A nanobody against organic hydroperoxide resistance protein

The surface that this nanobody covered on organic hydroperoxide resistance protein was mostly helical, with a short stretch of loop alongside. Alanines, valines and leucines formed its middle, with lysines along one edge and acidic side chains along the other.

The target sequence: MTIDVVYTTQSTATGGGRDGHVRSDDGRIDLDTRPPKELGGSGEGTNPEQLFSAGYAGCFLSALRLVAGKAKVKLDDATDVTVQIGIGKDSSDGGFGLTATIVGYLPGLDQSVASDLVEAAHEVCPYSKATRGNIDVDVSVKV

The starting nanobody: DVQLVESGGGLVQPGGSLRLSCAASESIASTIFLAWYRQGPGEQRELVAVIVKNKVKIYADSVKGRFTISRDNAKNMVYLLMSNLRPEDTAVYYCNRTEKEPWGQGTQVTVSS

In silico complex, binder last:
């Protein structure tokens, strides 16, 4: 796989990583990080799982709109994509790993059409390409 | 520009079958979206089917269950297998990379008793 890069951006993390700060070079991301309460933190900041879920959801929705356009299917304005990211212990190597669940909400479409579009989005989405073959990504659709 | 040449059209009776072929002048292995369109007499060109990579196939409602799109990247070919043909399927059929110029000449399908 060879990528002809057309856009590059970067972010810098400081402090403790999960208890610190993350900033993009243009300042559009400029957020404190804090472990969530479920992991013993204050919950008063963001975390790497939230940031991954947000990026993936935006990317996936963009891919969904692209494939719908190619297939000449109109998406309702209420269409959304939710990406749920879990983090936990990987029993295969003793380290930590991620899980992902993607739910597309495509109101007003036949279930089979909506399912095909979401599956097609999963094929072309760059985040899906990055995770394919590495973590299980569960993809589903609601109409 | 990639040239796409359609063939395989003809006159067929209602209920019949026909397979259209589309030959590409360059490799289609890296082409994500390939599609068939059709244009009936006095009508606008409409999408019939799209194939995303070699995985997901999406069809217009009017042809779902009767038509099958496929691709063979090794042969640089796209196909449309049409079954249970109806008079309203009569049209010039075009293969395309989803509305990218140039369009081919198309291949005429006529369904008539």
């Amino acid at each position: 796989m060879t990528i002809d890069v057309v856009y590059t951006t970067q972010s810098t993390a400081t402090g403790g990583g999960r208890d610190g700060h993350v900033r993009s070079d243009d300042g559009r991301i400029d957020l404190d990080t804090r472990p969530p309460k479920e992991l013993g933190g204050s919950g008063e900041g963001t975390n790497p799982e939230q940031l991954f879920s947000a990026g993936y959801a935006g990317c996936f929705l963009s891919a969904l709109r692209l494939v719908a356009g190619k297939a000449k299917v109109k998406l309702d304005d209420a269409t959304d994509v939710t990406v749920q990211i879990g983090i936990g212990k990987d029993s295969s190597d003793g380290g930590f790993g991620l899980t992902a669940t993607i739910v597309g909400y495509l109101p007003g479409l036949d279930q089979s059409v909506a399912s095909d579009l979401v599956e097609a989005a999963h094929e072309v989405c760059p985040y899906s390409k990055a995770t394919r073959g590495n973590i299980d990504v569960d993809v589903s659709v609601k109409v | 520009d990639v040239q796409l040449v359609e063939s395989g059209g003809g006159l067929v009776q209602p209920g019949g079958s026909l397979r259209l072929s589309c030959a590409a002048s360059e490799s289609i292995a890296s082409t994500i979206f390939l599609a068939w369109y059709r244009q009936g007499p006095g009508e606008q060109r409409e999408l019939v089917a799209v194939i995303v990579k070699n995985k997901v196939k999406i069809y217009a409602d009017s042809v779902k269950g009767r038509f099958t799109i496929s691709r063979d990247n090794a042969k640089n070919m796209v196909y449309l297998l049409m079954s249970n043909l109806r008079p309203e399927d009569t049209a010039v059929y075009y293969c395309n990379r989803t509305e990218k110029e140039p369009w081919g000449q198309g291949t005429q399908v006529t369904v008539s008793s």

Numbering runs sequentially along each chain and follows no antibody scheme. Every structure and outcome here was predicted by computer, and none was verified by experiment.

At the start, the binder's Phe33, in CDR1, lay against target Leu66, Val67 and Lys70, and its framework Leu47 met target Ala71 and Lys72. CDR2 stretched from target Ala71 across to the helix running from Asp116 to Glu123, while CDR3 faced the two lysines. A script chose the substitutions, and each candidate was built on the running best and compared with it.

Candidate 1. We began in CDR2, with Lys55→Arg/Ile58→Phe. Lys55 had formed a salt bridge with target Glu123, and Ile58 had rested on target Ala71 and Asp116. The pair was predicted to weaken binding. The arginine still touched Glu123 but moved its salt bridge to Glu119, and the phenylalanine reached further, to Leu117 and Ala120. The shifted bridge or the rigid ring may have cost more than the extra packing returned.

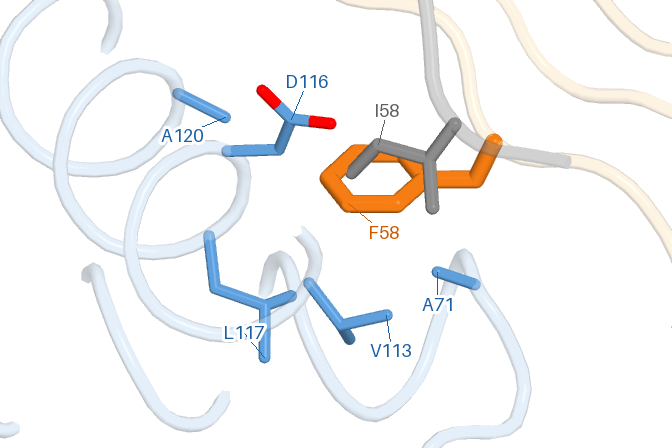
Ile58→Phe near target Ala71, Asp116, Leu117 and Ala120, with the old side chain gray, the new one orange and target residues blue. Only one of the repeated predictions is pictured each time, with dashes for its possible hydrogen bonds; the text goes by what most predictions agree on, which may be fewer bonds.

Candidate 2. Next came Val52→Trp/Val56→Asn, also in CDR2. Val52 had sat on target Ala120, and Val56 on target Asp116, Glu119 and Ala120. This was expected to be a far weaker binder, and it could not be placed reliably on the target. Tryptophan may have been too large so close to the helix, and asparagine too polar to replace a packed valine.

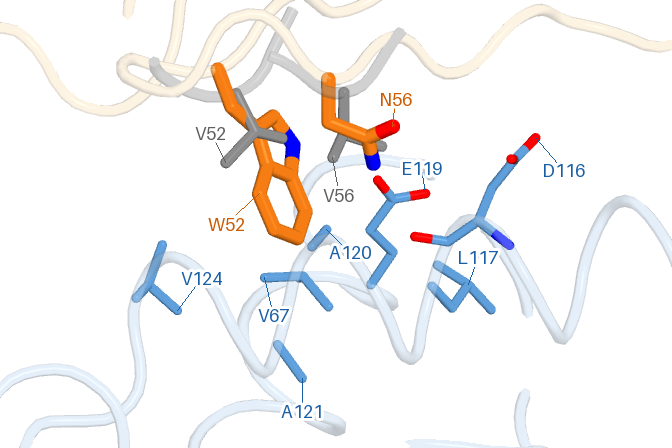
Val52→Trp/Val56→Asn, overlaid on the earlier design's pose, near target Asp116, Glu119 and Ala120.

Candidate 3. Phe33→Leu/Glu99→Thr changed the CDR1 ring that covered target Leu66, Val67 and Lys70, and the CDR3 acid paired with target Lys72. Affinity was expected to fall sharply. No dependable binding arrangement emerged. Leucine offers less surface than a ring, and threonine has no charge for a salt bridge, so either could have been responsible.

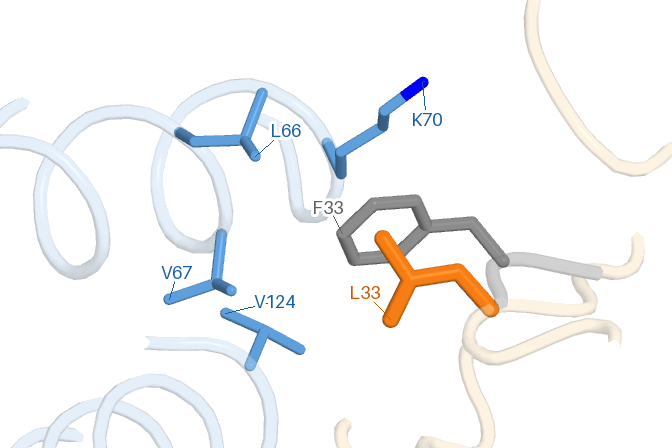
Phe33→Leu beside target Leu66, Val67, Lys70 and Val124.

Candidate 4. Thr31→Ile/Asn54→Glu altered a CDR1 and a CDR2 residue, neither of which had kept a consistent hold on the target. The substitutions were expected to enhance affinity, and this became the running best. The new side chains made no lasting contact either, so the contacts did not explain the gain. An effect on loop shape was one possibility.

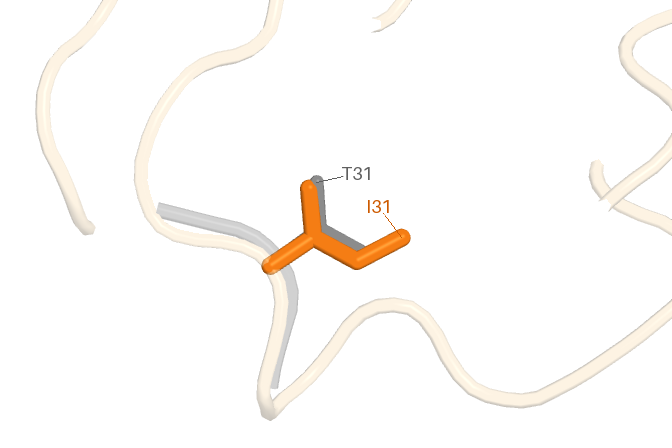
Thr31→Ile, with no target residue near enough to be drawn.

Candidate 5. In Lys57→Arg/Thr98→Val, the CDR2 lysine had only grazed target Asp116, while the CDR3 threonine had both packed against target Lys70 and hydrogen-bonded to it. Binding was predicted to weaken greatly. Arg57 remained peripheral, and Val98 kept the packing without the hydrogen bond. Valine is nearly threonine's shape, which made the missing hydroxyl a likely contributor. A new hydrogen bond from binder Lys64 to target Ser112 did not make up the loss.

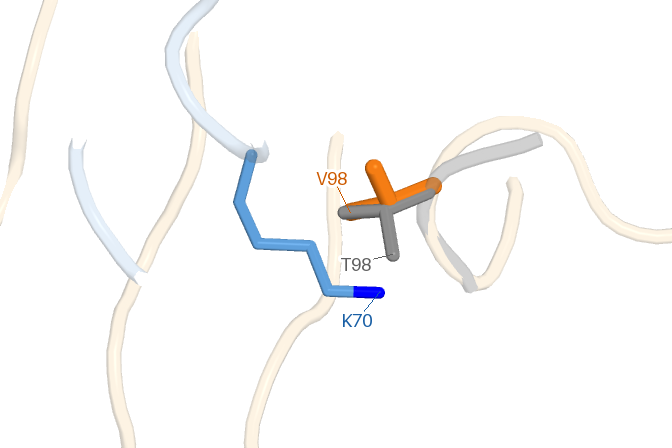
Thr98→Val beside target Lys70.

Candidate 6. Phe33→Gln/Ile58→Lys replaced the ring over target Leu66, Val67 and Lys70, along with the isoleucine on target Ala71 and Asp116. A much weaker binder was expected, and its position on the target was uncertain. Both substitutions brought polar groups to a largely nonpolar patch, where shedding their water would probably have been costly.

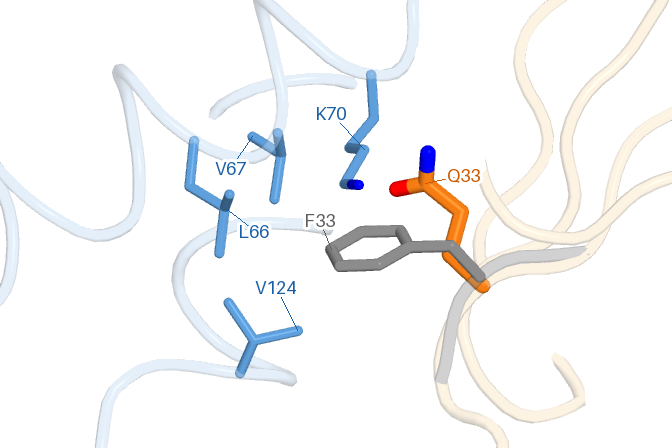
Phe33→Gln, superposed on the earlier design's pose, near target Leu66, Val67 and Lys70.

Candidate 7. Val50→Tyr/Ile58→Trp enlarged two CDR2 residues that had shared target Ala71, with Ile58 also touching Asp116. The prediction was for severely weakened binding, with no settled complex. Two large rings around one alanine may simply have held the proteins apart.

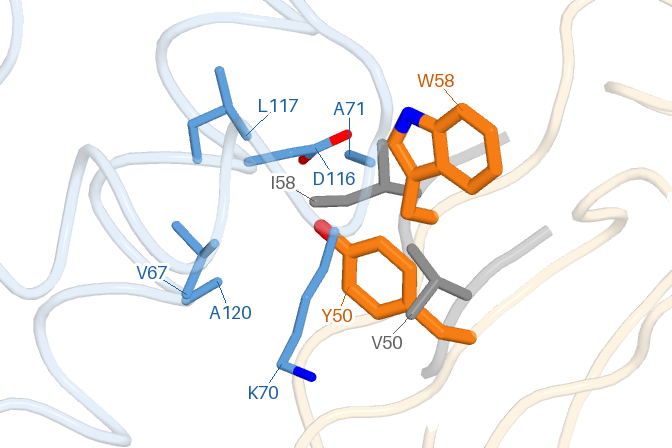
Val50→Tyr/Ile58→Trp around target Lys70, Ala71, Asp116 and Leu117.

Candidate 8. Phe33→Ile/Thr98→Asn changed two binder residues that had met at target Lys70, the ring by packing and the threonine also by a hydrogen bond. This was expected to reduce affinity greatly, and no trustworthy pose was found. Isoleucine probably could not reproduce the ring's flat face, and asparagine, though able to hydrogen-bond, holds its polar atoms further out than threonine does.

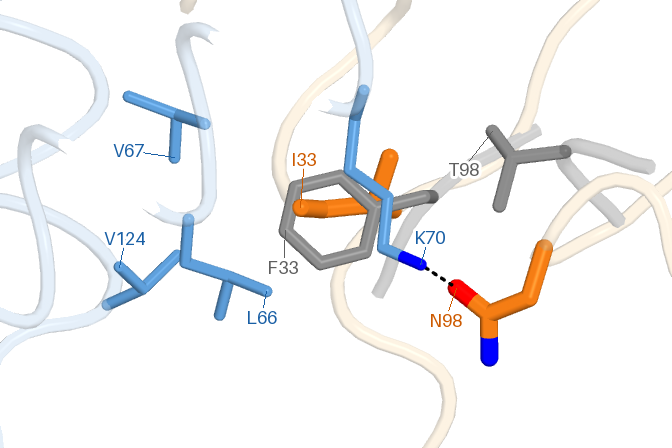
Phe33→Ile/Thr98→Asn near target Leu66, Val67 and Lys70.

Candidate 9. Thr98→Asp/Lys100→Glu put two acids into CDR3. Thr98 had hydrogen-bonded to target Lys70, and Lys100 had placed a like charge near that same residue. The result was expected to be a weaker binder. Asp98 did form a salt bridge with Lys70, and Glu100 stayed clear of the target, but the threonine's hydrogen bond and packing were gone. Better charge matching was apparently not enough, perhaps because water competes well for exposed charges.

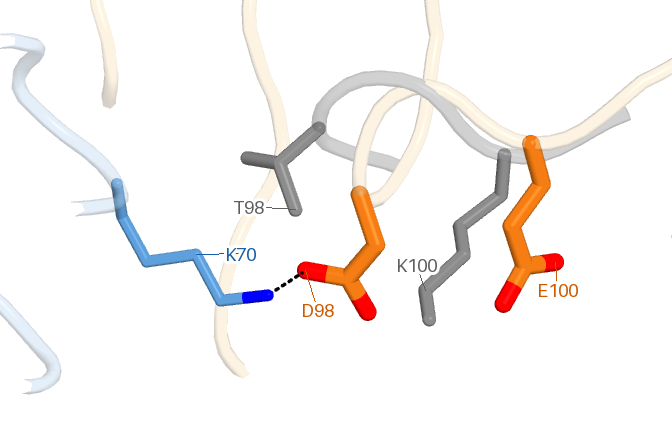
Thr98→Asp/Lys100→Glu near target Lys70.

Candidate 10. Lys55→His/Thr98→Asp involved both edges of the site, where Lys55 had bridged to target Glu123 and Thr98 had held target Lys70. It was predicted to weaken binding substantially. Asp98 again paired with Lys70, but histidine, shorter and mostly uncharged, only brushed Glu123. The steeper fall than in candidate 9 suggested that the Lys55 salt bridge mattered, although the two also differed at position 100.

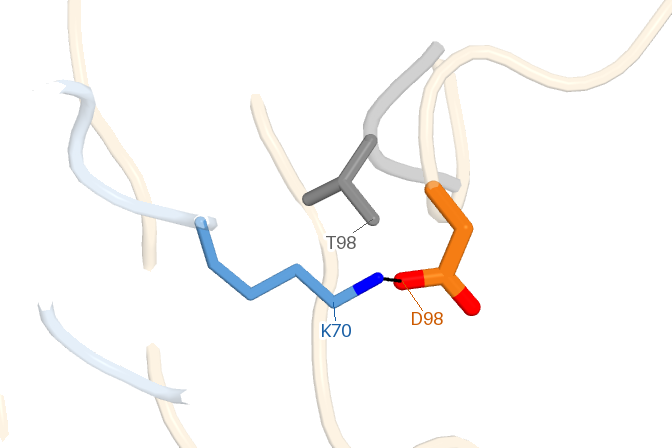
Thr98→Asp next to target Lys70.

Candidate 11. Phe33→Leu/Val56→Ile exchanged nonpolar residues for other nonpolar ones, at the ring on target Leu66, Val67 and Lys70 and the valine on target Asp116, Glu119 and Ala120. Expected affinity dropped steeply, and the binder's placement was unresolved. Leu33 had now done this with two different partners, which pointed toward loss of the ring, though crowding by Ile56 could not be excluded.

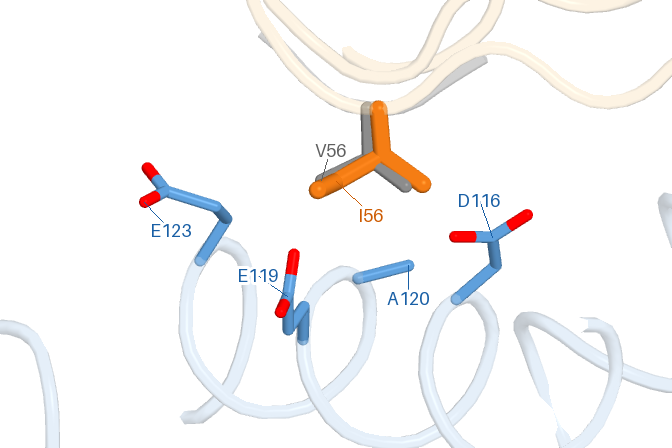
Val56→Ile against target Asp116, Glu119, Ala120 and Glu123.

Candidate 12. Val50→Ile/Ile58→Met returned to the CDR2 pair on target Ala71, where Ile58 had also touched Asp116. These substitutions were predicted to strengthen binding, and they joined the running best. Both kept their old contacts, while Ile50 added Lys70 and Met58 added Leu117. Phe58 had also reached Leu117, so reach alone was insufficient. Modest growth and a flexible chain plausibly filled the space without strain, though the credit could not be divided.

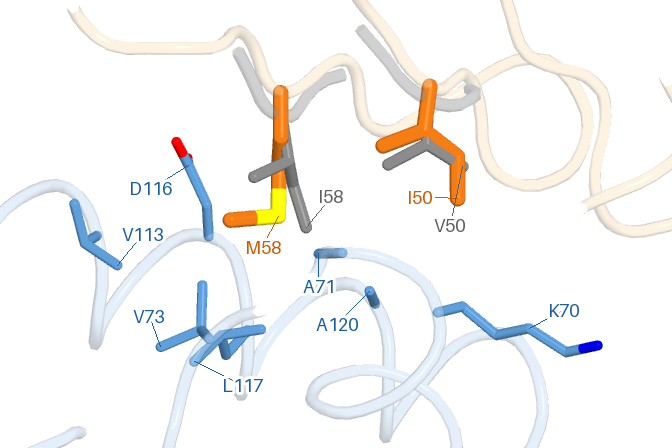
Val50→Ile/Ile58→Met among target Lys70, Ala71, Asp116 and Leu117.

Candidate 13. Lys57→Arg/Thr98→Pro changed the lysine at the fringe of target Asp116 and the threonine bonded to target Lys70. Affinity was expected to decline. Arg57 hardly engaged the target, and Pro98 packed against Lys70 with no hydrogen bond. That again suggested a role for the hydroxyl, although the contacts did not show why the loss was smaller than with valine on the earlier design.

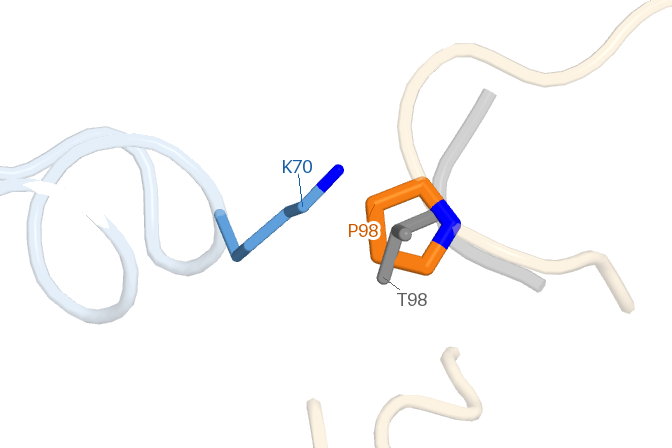
Thr98→Pro beside target Lys70.

Candidate 14. Phe33→Asp/Val52→Thr replaced the ring on target Leu66, Val67 and Lys70 and the valine on target Ala120. This was expected to be a much weaker binder, and no convincing complex formed in the prediction. Aspartate might have attracted Lys70, but it could hardly cover leucine and valine, and threonine brought a hydroxyl to a nonpolar contact.

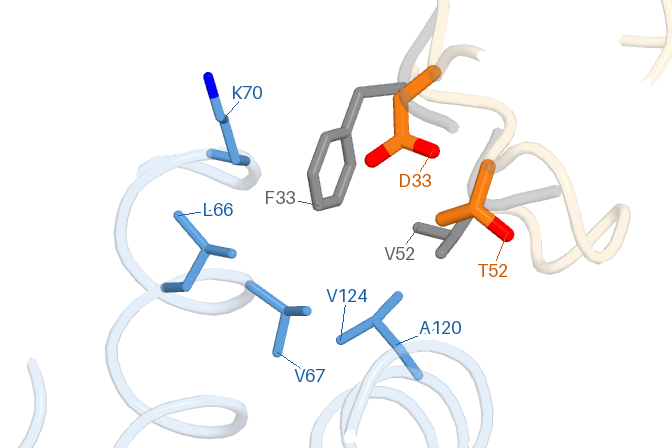
Phe33→Asp/Val52→Thr, laid over the earlier design's pose, near target Leu66, Val67, Lys70 and Ala120.

Candidate 15. With Met58→Ile/Thr98→Asp, the outgoing methionine had spanned target Ala71, Asp116 and Leu117, and the threonine had hydrogen-bonded to target Lys70. Weaker binding was predicted. Ile58 no longer reached Leu117, while Asp98 both packed against Lys70 and formed a salt bridge with it. Whatever that bridge offered seemed too little to cover the lost packing and hydrogen bond.

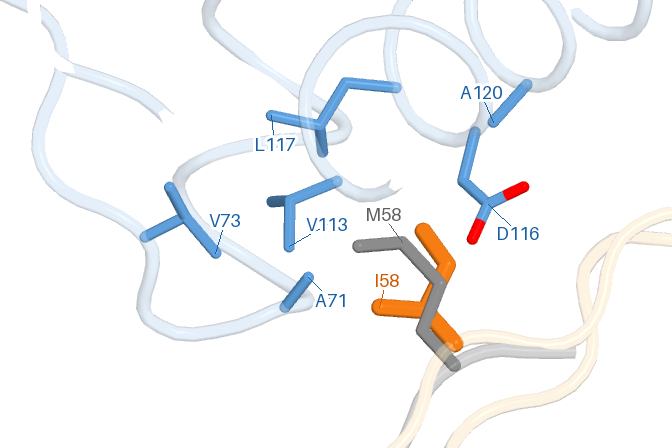
Met58→Ile near target Ala71, Asp116 and Leu117.

Candidate 16. Lys55→Ala/Thr98→Trp replaced the binder's salt bridge partner for target Glu123 and its hydrogen bond partner for target Lys70. A large reduction in affinity was expected, and the pose was left in doubt. Alanine could supply neither charge nor reach, and tryptophan may have crowded a spot that suited a small side chain.

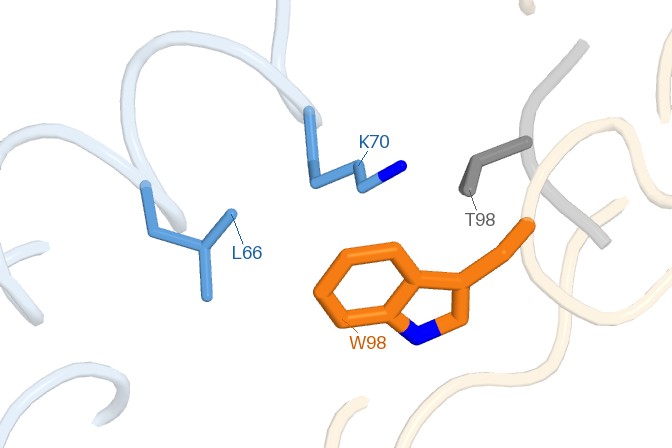
Thr98→Trp near target Leu66 and Lys70.

Candidate 17. In Ile32→Leu/Thr98→Ile, the CDR1 isoleucine had just skimmed target Val124, and the threonine had held target Lys70. The pair was predicted to weaken binding considerably. Leu32 packed more fully against Val124, but Ile98 touched Lys70 without a hydrogen bond, and binder Leu47 lost its contact with target Lys72. The gain in CDR1 was probably outweighed by loosening along the lysine edge.

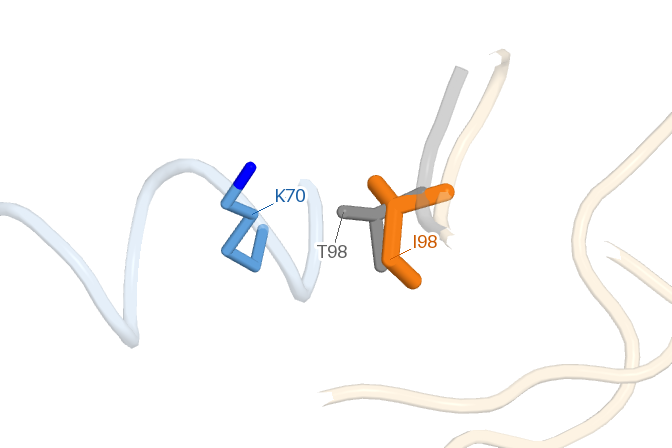
Thr98→Ile beside target Lys70.

Candidate 18. Met58→Ile/Glu99→Asp shortened the methionine lying across target Ala71, Asp116 and Leu117, and the acid paired with target Lys72. This was expected to reduce affinity. Asp99 preserved the salt bridge, whereas Ile58 again gave up Leu117. That made the methionine the likelier loss, although the shorter acid could also have contributed.

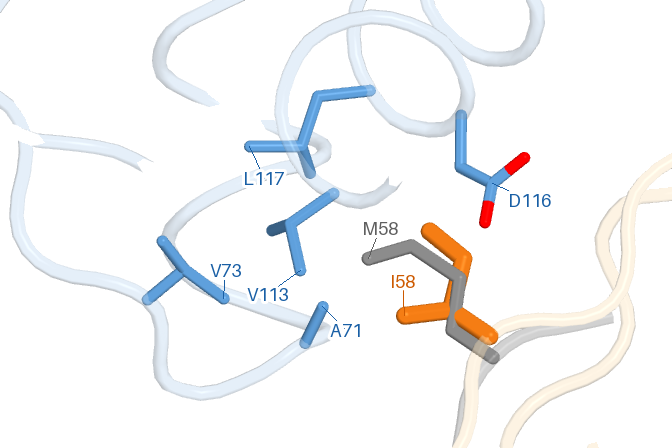
Met58→Ile among target Ala71, Val73, Asp116 and Leu117.

The best design overall was therefore candidate 12, carrying Thr31→Ile/Val50→Ile/Asn54→Glu/Ile58→Met. It was expected to be a far stronger binder than the starting nanobody, and its interface was modelled with confidence.

Its sequence: DVQLVESGGGLVQPGGSLRLSCAASESIASIIFLAWYRQGPGEQRELVAIIVKEKVKMYADSVKGRFTISRDNAKNMVYLLMSNLRPEDTAVYYCNRTEKEPWGQGTQVTVSS

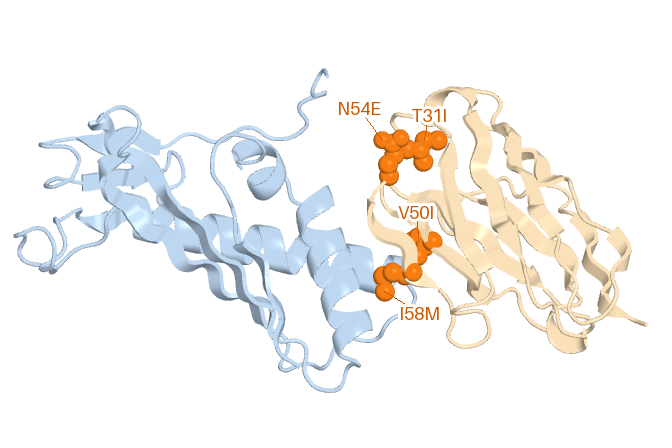
The whole final complex, with the target pale blue, the binder pale orange and the side chains that differ from the start as orange spheres.

So what did this target want? Since substitutions always came in pairs, the preferences at single positions were inferences. In the middle of the site, the predictions favored close nonpolar packing: a phenylalanine ring at binder position 33 over target Leu66, Val67 and Lys70, and small valines at 52 and 56 against target Ala120. Around target Ala71 they favored isoleucine at 50 together with a flexible methionine at 58, long enough to reach target Leu117. Binder Leu47 completed that patch.

At the edges, the predictions favored keeping specific polar partners. Binder Lys53 and Lys55 formed salt bridges with target Glu123, and Lys53, which was never varied, also hydrogen-bonded to its backbone. Opposite them, binder Glu99 paired with target Lys72, and Thr98 offered a small hydroxyl-bearing side chain to target Lys70. Ile31 and Glu54 were favored as a pair, for reasons the contacts did not reveal.

The predictions argued against giving up the ring at 33, placing bulky aromatics at 50, 52 or 58, and putting polar groups into the nonpolar middle. They also disfavored every candidate that replaced Lys55 or Thr98, even when the replacement brought a new salt bridge.